User: What surface does this minibinder cover on its target, a YolD-like family protein?
The target sequence is MMDHQLDLSKVRDRGNKKWVAMMLPEHLKLIRSYSEEQTKVPRPILNEWDLEAIEETINIANKRKCDVTIKMWRDGEFILRGGIIQNVDLKNRTIEVDDPFGLHNYNLDLIVDVTVLE
The starting binder is GRRRRRRRIRRYRREVKRLLRRLFRIARRMRRLRRRRPRRYYRQWRIAFRLYLNMDGYDEEDWIEFIEILEEMVEEFEEAVEELERRQ

Backbone model:
């Protein structure tokens, strides 16, 4: 899986500039260091205090409707998502989040960190 | 000193969070306009999140580069949203 094909940045300076600025080649260093041949990471071990802190942060963010980042672990990889928490379903153990690309439900059991954005 | 470096890294983290919050707000404005979601902005979002996940290993040059990427995305996204709003 090669992200480099997706990031061909060549159009920073065009005549009447209405174009979205393209990433400079220097920025590709960070993309490359992340994107290929990732080694699987073991599931983080969360103690009771970690879990309580996550639940408290979710509850506060849900009340305040502030943006959060949500870090999850699945199948050896970390996954980051974000947006505003809309609903928390403790029976089904899901949260509904309004992210930039629509409403998504996430499994609470996969969440390893939640951070409020200021 | 190493204390100064740690203070700068904390500032960088705060700036990254601020820029991400702006990007989330801009993206919601784009979604509300309902015309079309720009698929190229979706790719830039995925890239930004991948860079965010690697953030703990950044040296100072990497932090500055990440912030520059986010600033460019904000500028691009704001211009795109403003153009869409003008066509309303």

Advisor: It covers a strand face around target Leu80, loops bearing Asp67, Pro100, Phe101 and Leu117, and a helix carrying His27, Ile31 and Tyr34. The structures and effects described here come from a computer model, so they are plausible predictions that no measurement has checked. Every swap is in the binder, and each design is compared with the best so far, called the reference.

User: What does p.Arg50Met do?

Advisor: Predicted binding is greatly reduced, and the model cannot place the binder reliably. Binder Arg50, in helix 2, has no stable contact with the target, so the contacts don't explain why losing its charge matters.

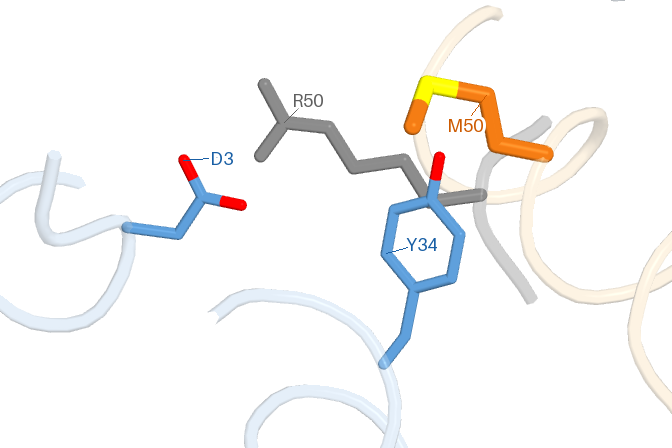
The p.Arg50Met swap overlaid on the reference pose near target Asp3 and Tyr34, with the old side chain gray, the new one orange and target residues blue. Dashes in these pictures mark polar contacts in a single prediction; only those that persist from model to model count as bonds in the text.

User: And p.Lys17Leu?

Advisor: Predicted binding is sharply reduced, with no dependable pose. In helix 1, binder Lys17 rests against target Leu117. Leucine might seem a natural partner, but this position may prefer a side chain with a polar end.

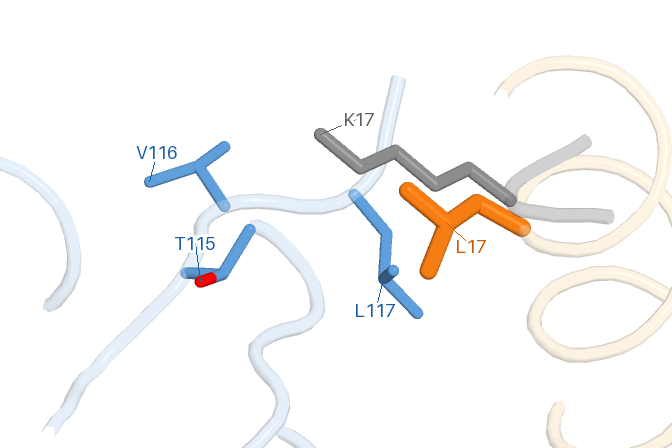
The p.Lys17Leu swap overlaid near target Thr115, Val116 and Leu117.

User: How does p.Ile69Val fare?

Advisor: It greatly reduces predicted binding and leaves the placement uncertain. Binder Ile69, in helix 3, lies against target His27. Valine is one carbon smaller and may fill that space less well.

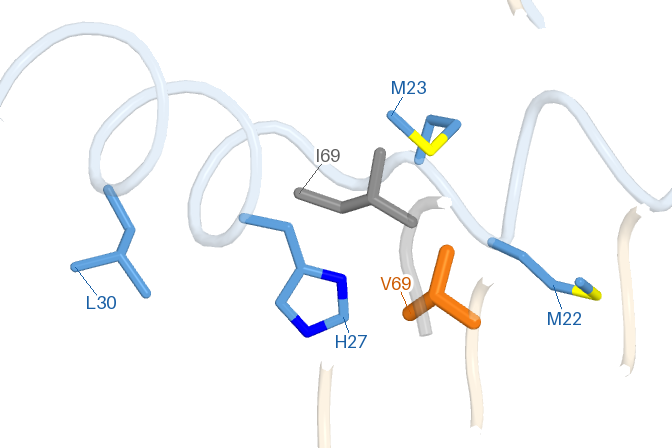
The p.Ile69Val swap near target Met22, Met23, His27 and Leu30.

User: What about p.Trp45Tyr?

Advisor: Predicted binding is much reduced, and no convincing pose emerges. Binder Trp45, in helix 2, sits against target Pro100 and Phe101. Tyrosine's smaller ring probably covers this nonpolar pair less fully.

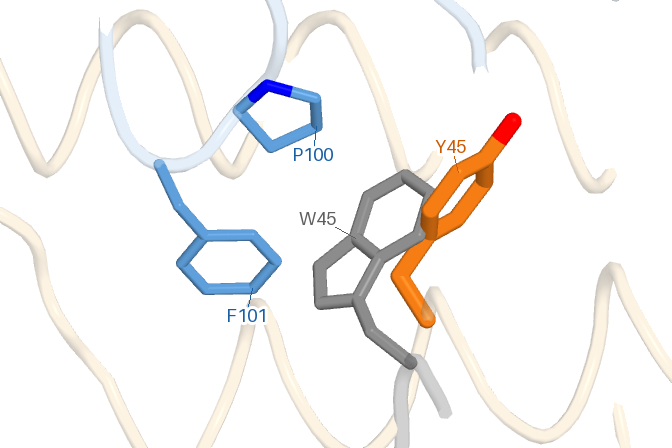
The p.Trp45Tyr swap overlaid near target Pro100 and Phe101.

User: Suppose p.Leu20Val, p.Ile47Ala and p.Tyr52Thr come together.

Advisor: Predicted binding is reduced, and the pose becomes unreliable. In the reference, binder Leu20 grazes target Leu117, Ile47 meets target Met23 and Ile31, and Tyr52 lies on target Leu80. Each swap removes bulk, which may loosen the packing, though none can be blamed individually.

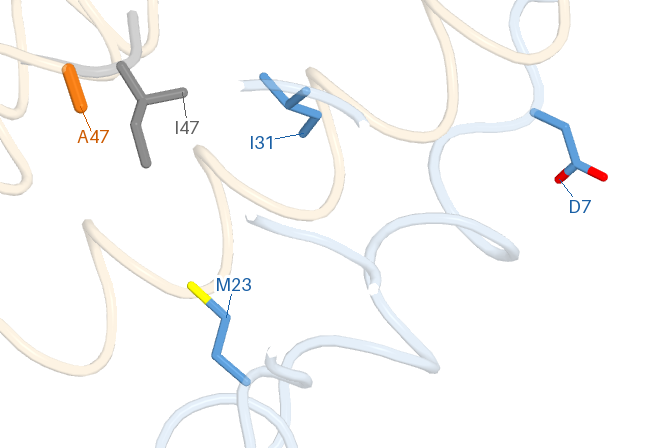
The p.Ile47Ala swap near target Asp7, Met23 and Ile31.

User: What comes of p.Tyr41Lys with p.Leu53Phe?

Advisor: Predicted binding is heavily reduced, with no trustworthy placement. Binder Tyr41 has no lasting contact, while Leu53, also in helix 2, nestles among target Lys71, Phe78 and Leu80. A rigid ring could crowd that site, but the lysine may contribute too.

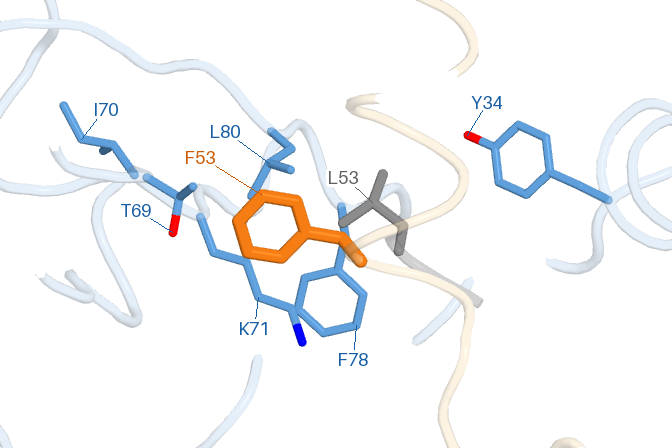
The p.Leu53Phe swap overlaid near target Lys71, Phe78 and Leu80.

User: And p.Tyr41Met, p.Arg43Met and p.Phe66Met?

Advisor: Together they greatly reduce predicted binding, and the binder finds no clear position. None of the original residues touches the target consistently, so the contacts offer no explanation.

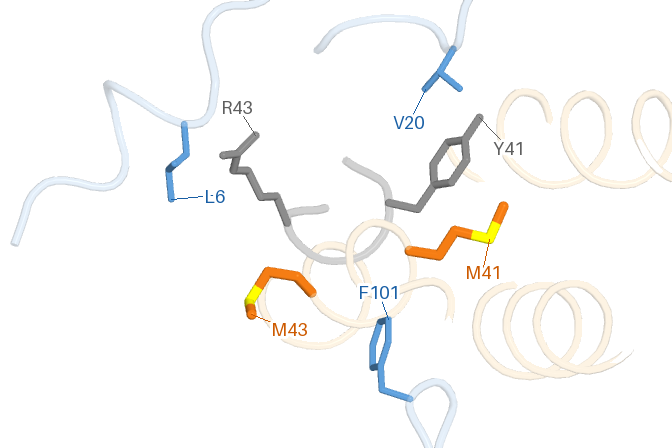
The p.Arg43Met and p.Tyr41Met swaps overlaid near target Leu6, Val20 and Phe101.

User: How about p.Lys17His with p.Arg31Ala?

Advisor: Predicted binding is strongly reduced, and the pose is uncertain. Binder Lys17 contacts target Leu117. Further along helix 1, Arg31 forms a salt bridge with target Asp98 and a hydrogen bond to the target's Asp99 backbone. Alanine's methyl can do neither, making it a plausible but unproven cause.

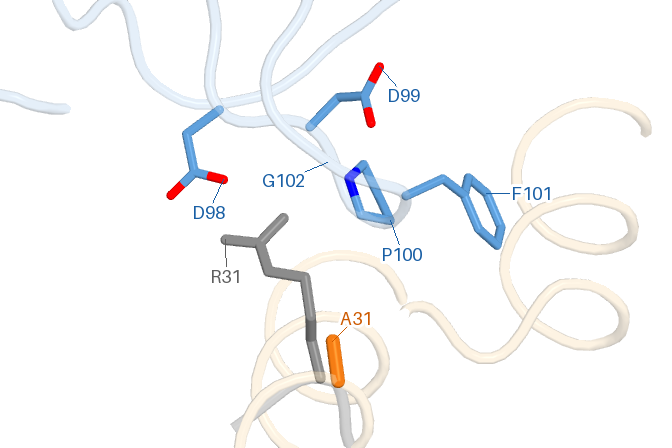
The p.Arg31Ala swap overlaid near target Asp98, Asp99 and Gly102.

User: What happens with p.Arg18Met, p.Phe24Trp and p.Leu53Tyr?

Advisor: The design has much reduced predicted binding and no credible pose. Binder Arg18 only brushes target Glu118, but Phe24 lies over target Gly82 and Gly83, bordered by Asp67, Pro100 and Leu117. Glycines let a flat ring approach the backbone closely. Tryptophan may be too large there, or tyrosine may crowd binder Leu53's site by target Phe78.

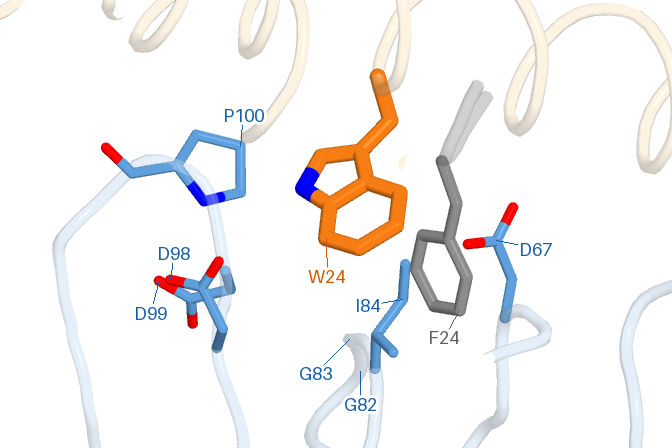
The p.Phe24Trp swap near target Asp67, Gly82, Gly83 and Pro100.

User: And p.Arg21Tyr, p.Phe49Tyr and p.Glu76Tyr?

Advisor: Predicted binding is greatly reduced, without a reliable placement. Binder Arg21 lies along target Leu117 and Glu118, Phe49 meets target Leu80 and Arg81, and Glu76 has no regular partner. Losing positive charge near the target's acidic end, or burying a hydroxyl at binder position 49, could be responsible.

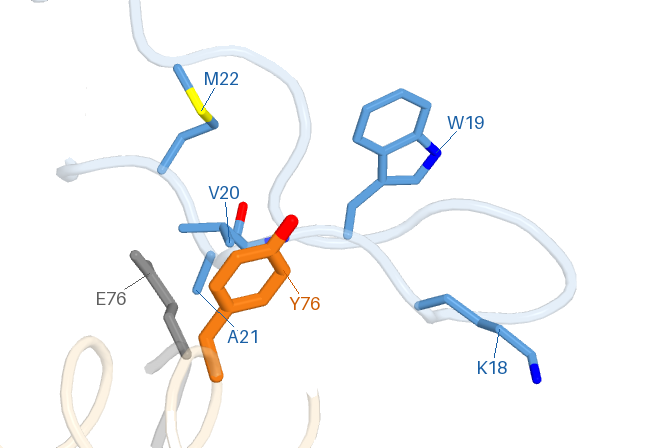
The p.Glu76Tyr swap overlaid near target Lys18, Trp19 and Met22.

User: What does p.Glu65Gly do?

Advisor: Predicted binding is reduced. Binder Glu65 leans on target His27, whereas glycine hardly reaches it, and the binder shifts. Glycine's flexibility may also destabilize helix 3.

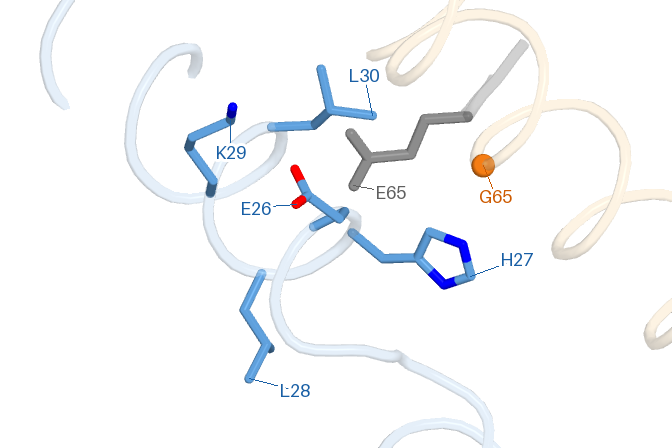
The p.Glu65Gly swap near target Glu26, His27 and Leu30.

User: How does p.Tyr52Asp with p.Glu79Ala compare?

Advisor: Predicted binding is severely reduced, and the model settles on no pose. Binder Glu79 has no stable target contact, but Tyr52 covers target Leu80. A short, charged aspartate is a poor match for leucine, so it is the likelier cause.

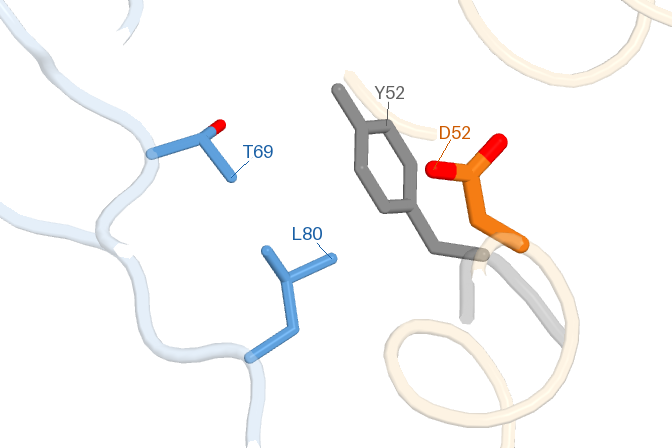
The p.Tyr52Asp swap near target Thr69 and Leu80.

User: What about p.Asp62Glu?

Advisor: Predicted binding is improved, and this design becomes the reference. In helix 3, binder Asp62 only skims target Leu30, while glutamate packs against it, presumably because an extra methylene adds reach with the same charge. The pose also moves, bringing binder Arg21 against target Asp67 and binder Tyr52 against target Thr69.

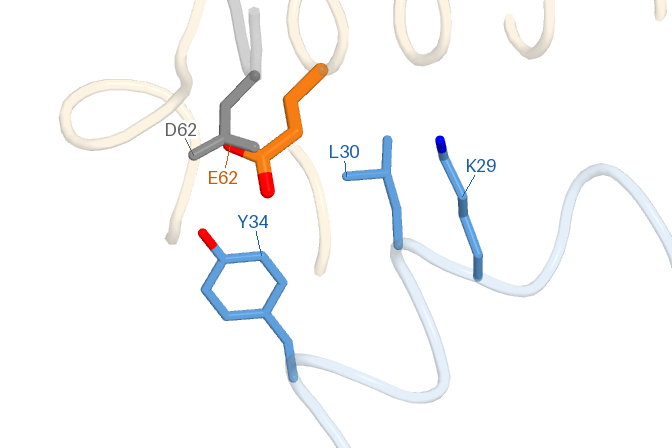
The p.Asp62Glu swap near target Lys29, Leu30 and Tyr34.

User: And p.Lys17His, p.Ile47Leu and p.Glu65Gln together?

Advisor: They improve predicted binding, and all are carried forward. Binder His17 keeps the contact with target Leu117. Binder Ile47 only grazes target Ile31 in the reference, whereas Leu47 rests on target Met23. Binder position 65 moves from target His27 and Leu30 to Glu26, where a neutral amide may avoid repulsion between acids.

As the pose shifts, binder Ile69 trades target His27 for Trp19, and binder Arg21 leaves target Asp67. No swap earns sole credit, but histidine's presence here adds suspicion to p.Arg31Ala in the earlier pair.

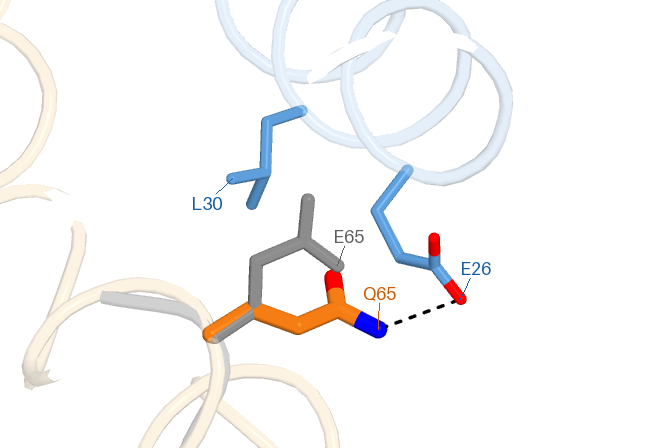
The p.Glu65Gln swap near target Glu26 and Leu30, with the old binder overlaid on the new pose.

User: What follows from p.Leu20Gln, p.Arg50Tyr and p.Glu75Arg?

Advisor: Predicted binding is greatly reduced, leaving the placement unclear. In this reference, binder Leu20 brushes target Leu117, Arg50 lies against target Tyr34, and Glu75 touches target Leu8 and forms a salt bridge with target Lys18. Reversing that charge could cause repulsion, although replacing binder Arg50 alone is also costly in the starting design.

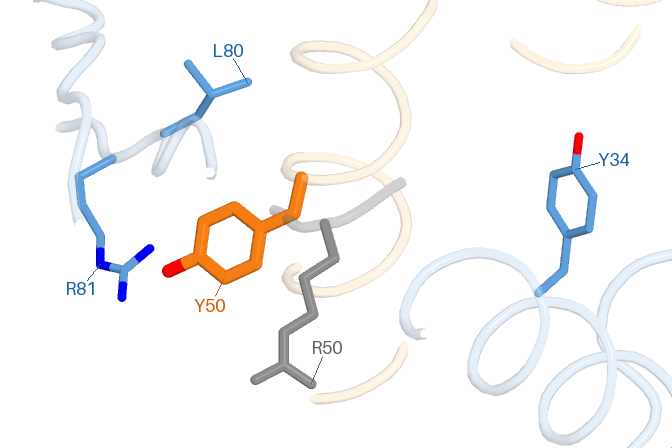
The p.Arg50Tyr swap near target Tyr34, Leu80 and Arg81.

User: How does p.Asn54Arg do?

Advisor: Predicted binding is sharply reduced, with no dependable pose. Binder Asn54, in helix 2, hydrogen-bonds to target Glu37. Arginine could in principle pair with that acid, but may be too long for the space.

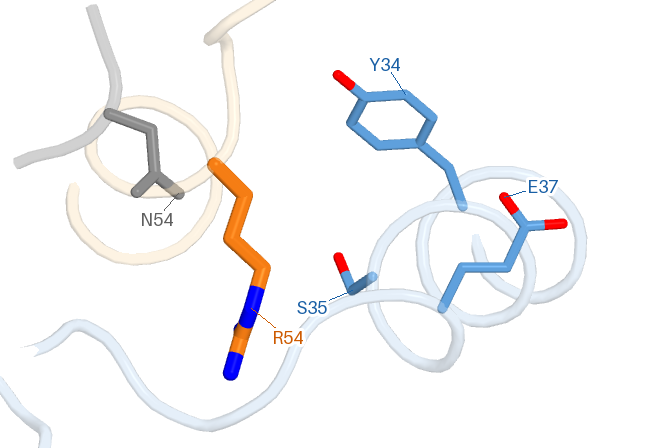
The p.Asn54Arg swap near target Tyr34, Ser35 and Glu37.

User: And p.Glu72Ala with p.Arg87Gln?

Advisor: Predicted binding is improved, so both join the reference. Binder Glu72 touches target Met22 and forms a salt bridge with target Lys18, while alanine merely grazes Met22. Binder position 87 has no steady partner either way. The contacts don't explain the gain, though alanine may help stabilize helix 3.

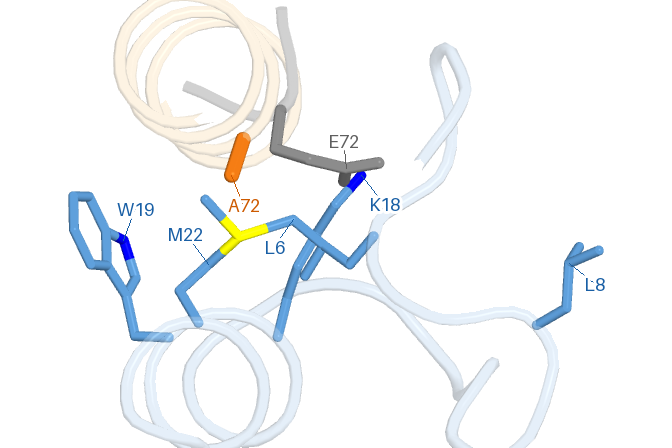
The p.Glu72Ala swap near target Lys18, Trp19 and Met22.

User: What about p.Arg37Tyr with p.Gln65Leu?

Advisor: Predicted binding is essentially unchanged, and neither swap is kept. In a binder loop, Arg37 lies on target Phe101, while tyrosine only brushes target Pro100. Binder Gln65 here touches target His27 and Leu30 and hydrogen-bonds to the Glu26 backbone; leucine meets target Ile31 instead. The pose shifts, separating binder Gln44 from target Trp19, and binder Ile69 from target Trp19 and Met22. New nonpolar packing may offset those losses.

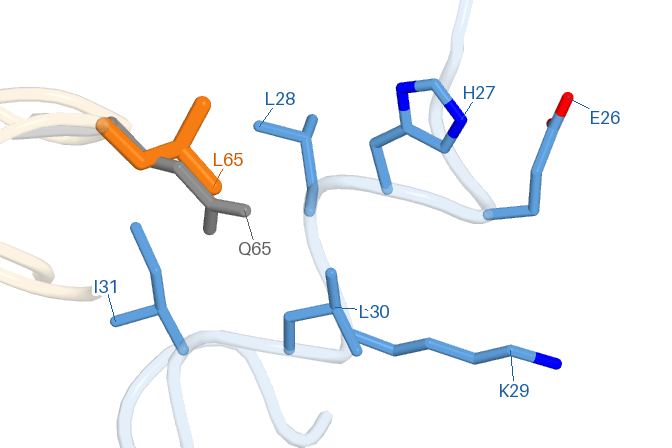
The p.Gln65Leu swap near target Glu26, His27, Leu30 and Ile31.

User: And p.Arg40Glu, p.Tyr52Phe and p.Tyr58Phe?

Advisor: This design improves predicted binding and becomes the reference. Binder position 40 gives up a faint contact with target Asn16. Binder Phe52 lacks tyrosine's hydrogen bond to target Thr69 but still covers Thr69 and Leu80. Binder Phe58, in a loop, keeps target Leu30 and adds Tyr34.

In the shifted pose, binder Leu20 packs against target Leu117, Arg46 against target Phe101 and Phe49 against target Pro100, while binder Ile69 leaves target Trp19. Rings without hydroxyls may suit these largely nonpolar patches, though no swap is isolated.

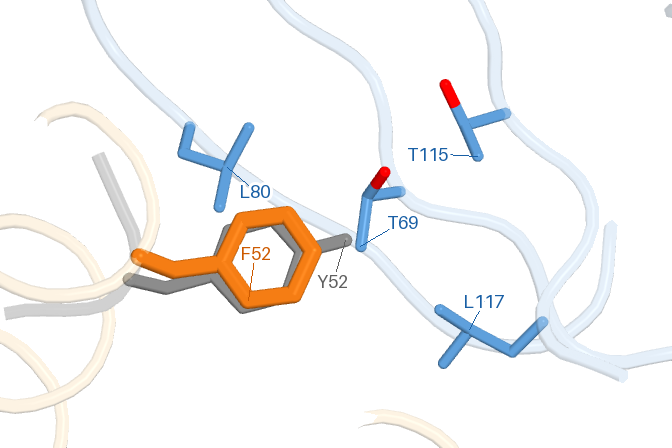
The p.Tyr52Phe swap near target Thr69, Leu80 and Leu117.

User: Which design is best overall?

Advisor: That last one, with a confidently modelled interface and predicted binding greatly improved over the start. It carries p.Lys17His, p.Arg40Glu, p.Ile47Leu, p.Tyr52Phe, p.Tyr58Phe, p.Asp62Glu, p.Glu65Gln, p.Glu72Ala and p.Arg87Gln.
Its sequence is GRRRRRRRIRRYRREVHRLLRRLFRIARRMRRLRRRRPREYYRQWRLAFRLFLNMDGFDEEEWIQFIEILEAMVEEFEEAVEELERQQ

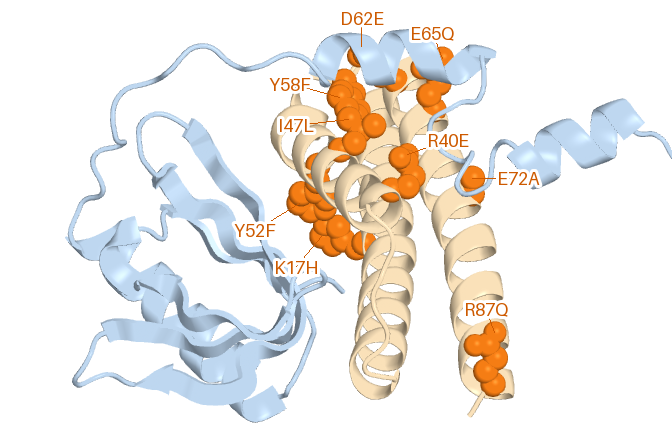
The final complex, with the target pale blue, the binder pale orange and side chains that differ from the start as orange spheres.

User: So what does this target want from a binder?

Advisor: The predictions favor a fitted nonpolar core. Binder Phe24 covers target Gly82 and Gly83, binder Trp45 and Phe49 meet target Pro100 and Phe101, and binder Phe52 and Leu53 cover target Leu80. On the target's helix, they favor aliphatic side chains at binder positions 47 and 69 against Ile31, a ring at 58 against Leu30 and Tyr34, and glutamate's reach at 62 toward Leu30.

Around that core, the best design has binder Arg28 and Arg31 paired with target Asp67 and Asp98, binder His17 beside target Leu117, binder Gln65 beside target His27, and binder Arg50 and Asn54 beside target Tyr34.

The single swaps argue against shrinking binder Trp45 or Ile69, and against leucine at 17, methionine at 50, arginine at 54 or glycine at 65. Less certainly, since these come in combinations, the predictions disfavor losing binder Arg31, enlarging 24 or 53, and placing small polar residues at 52.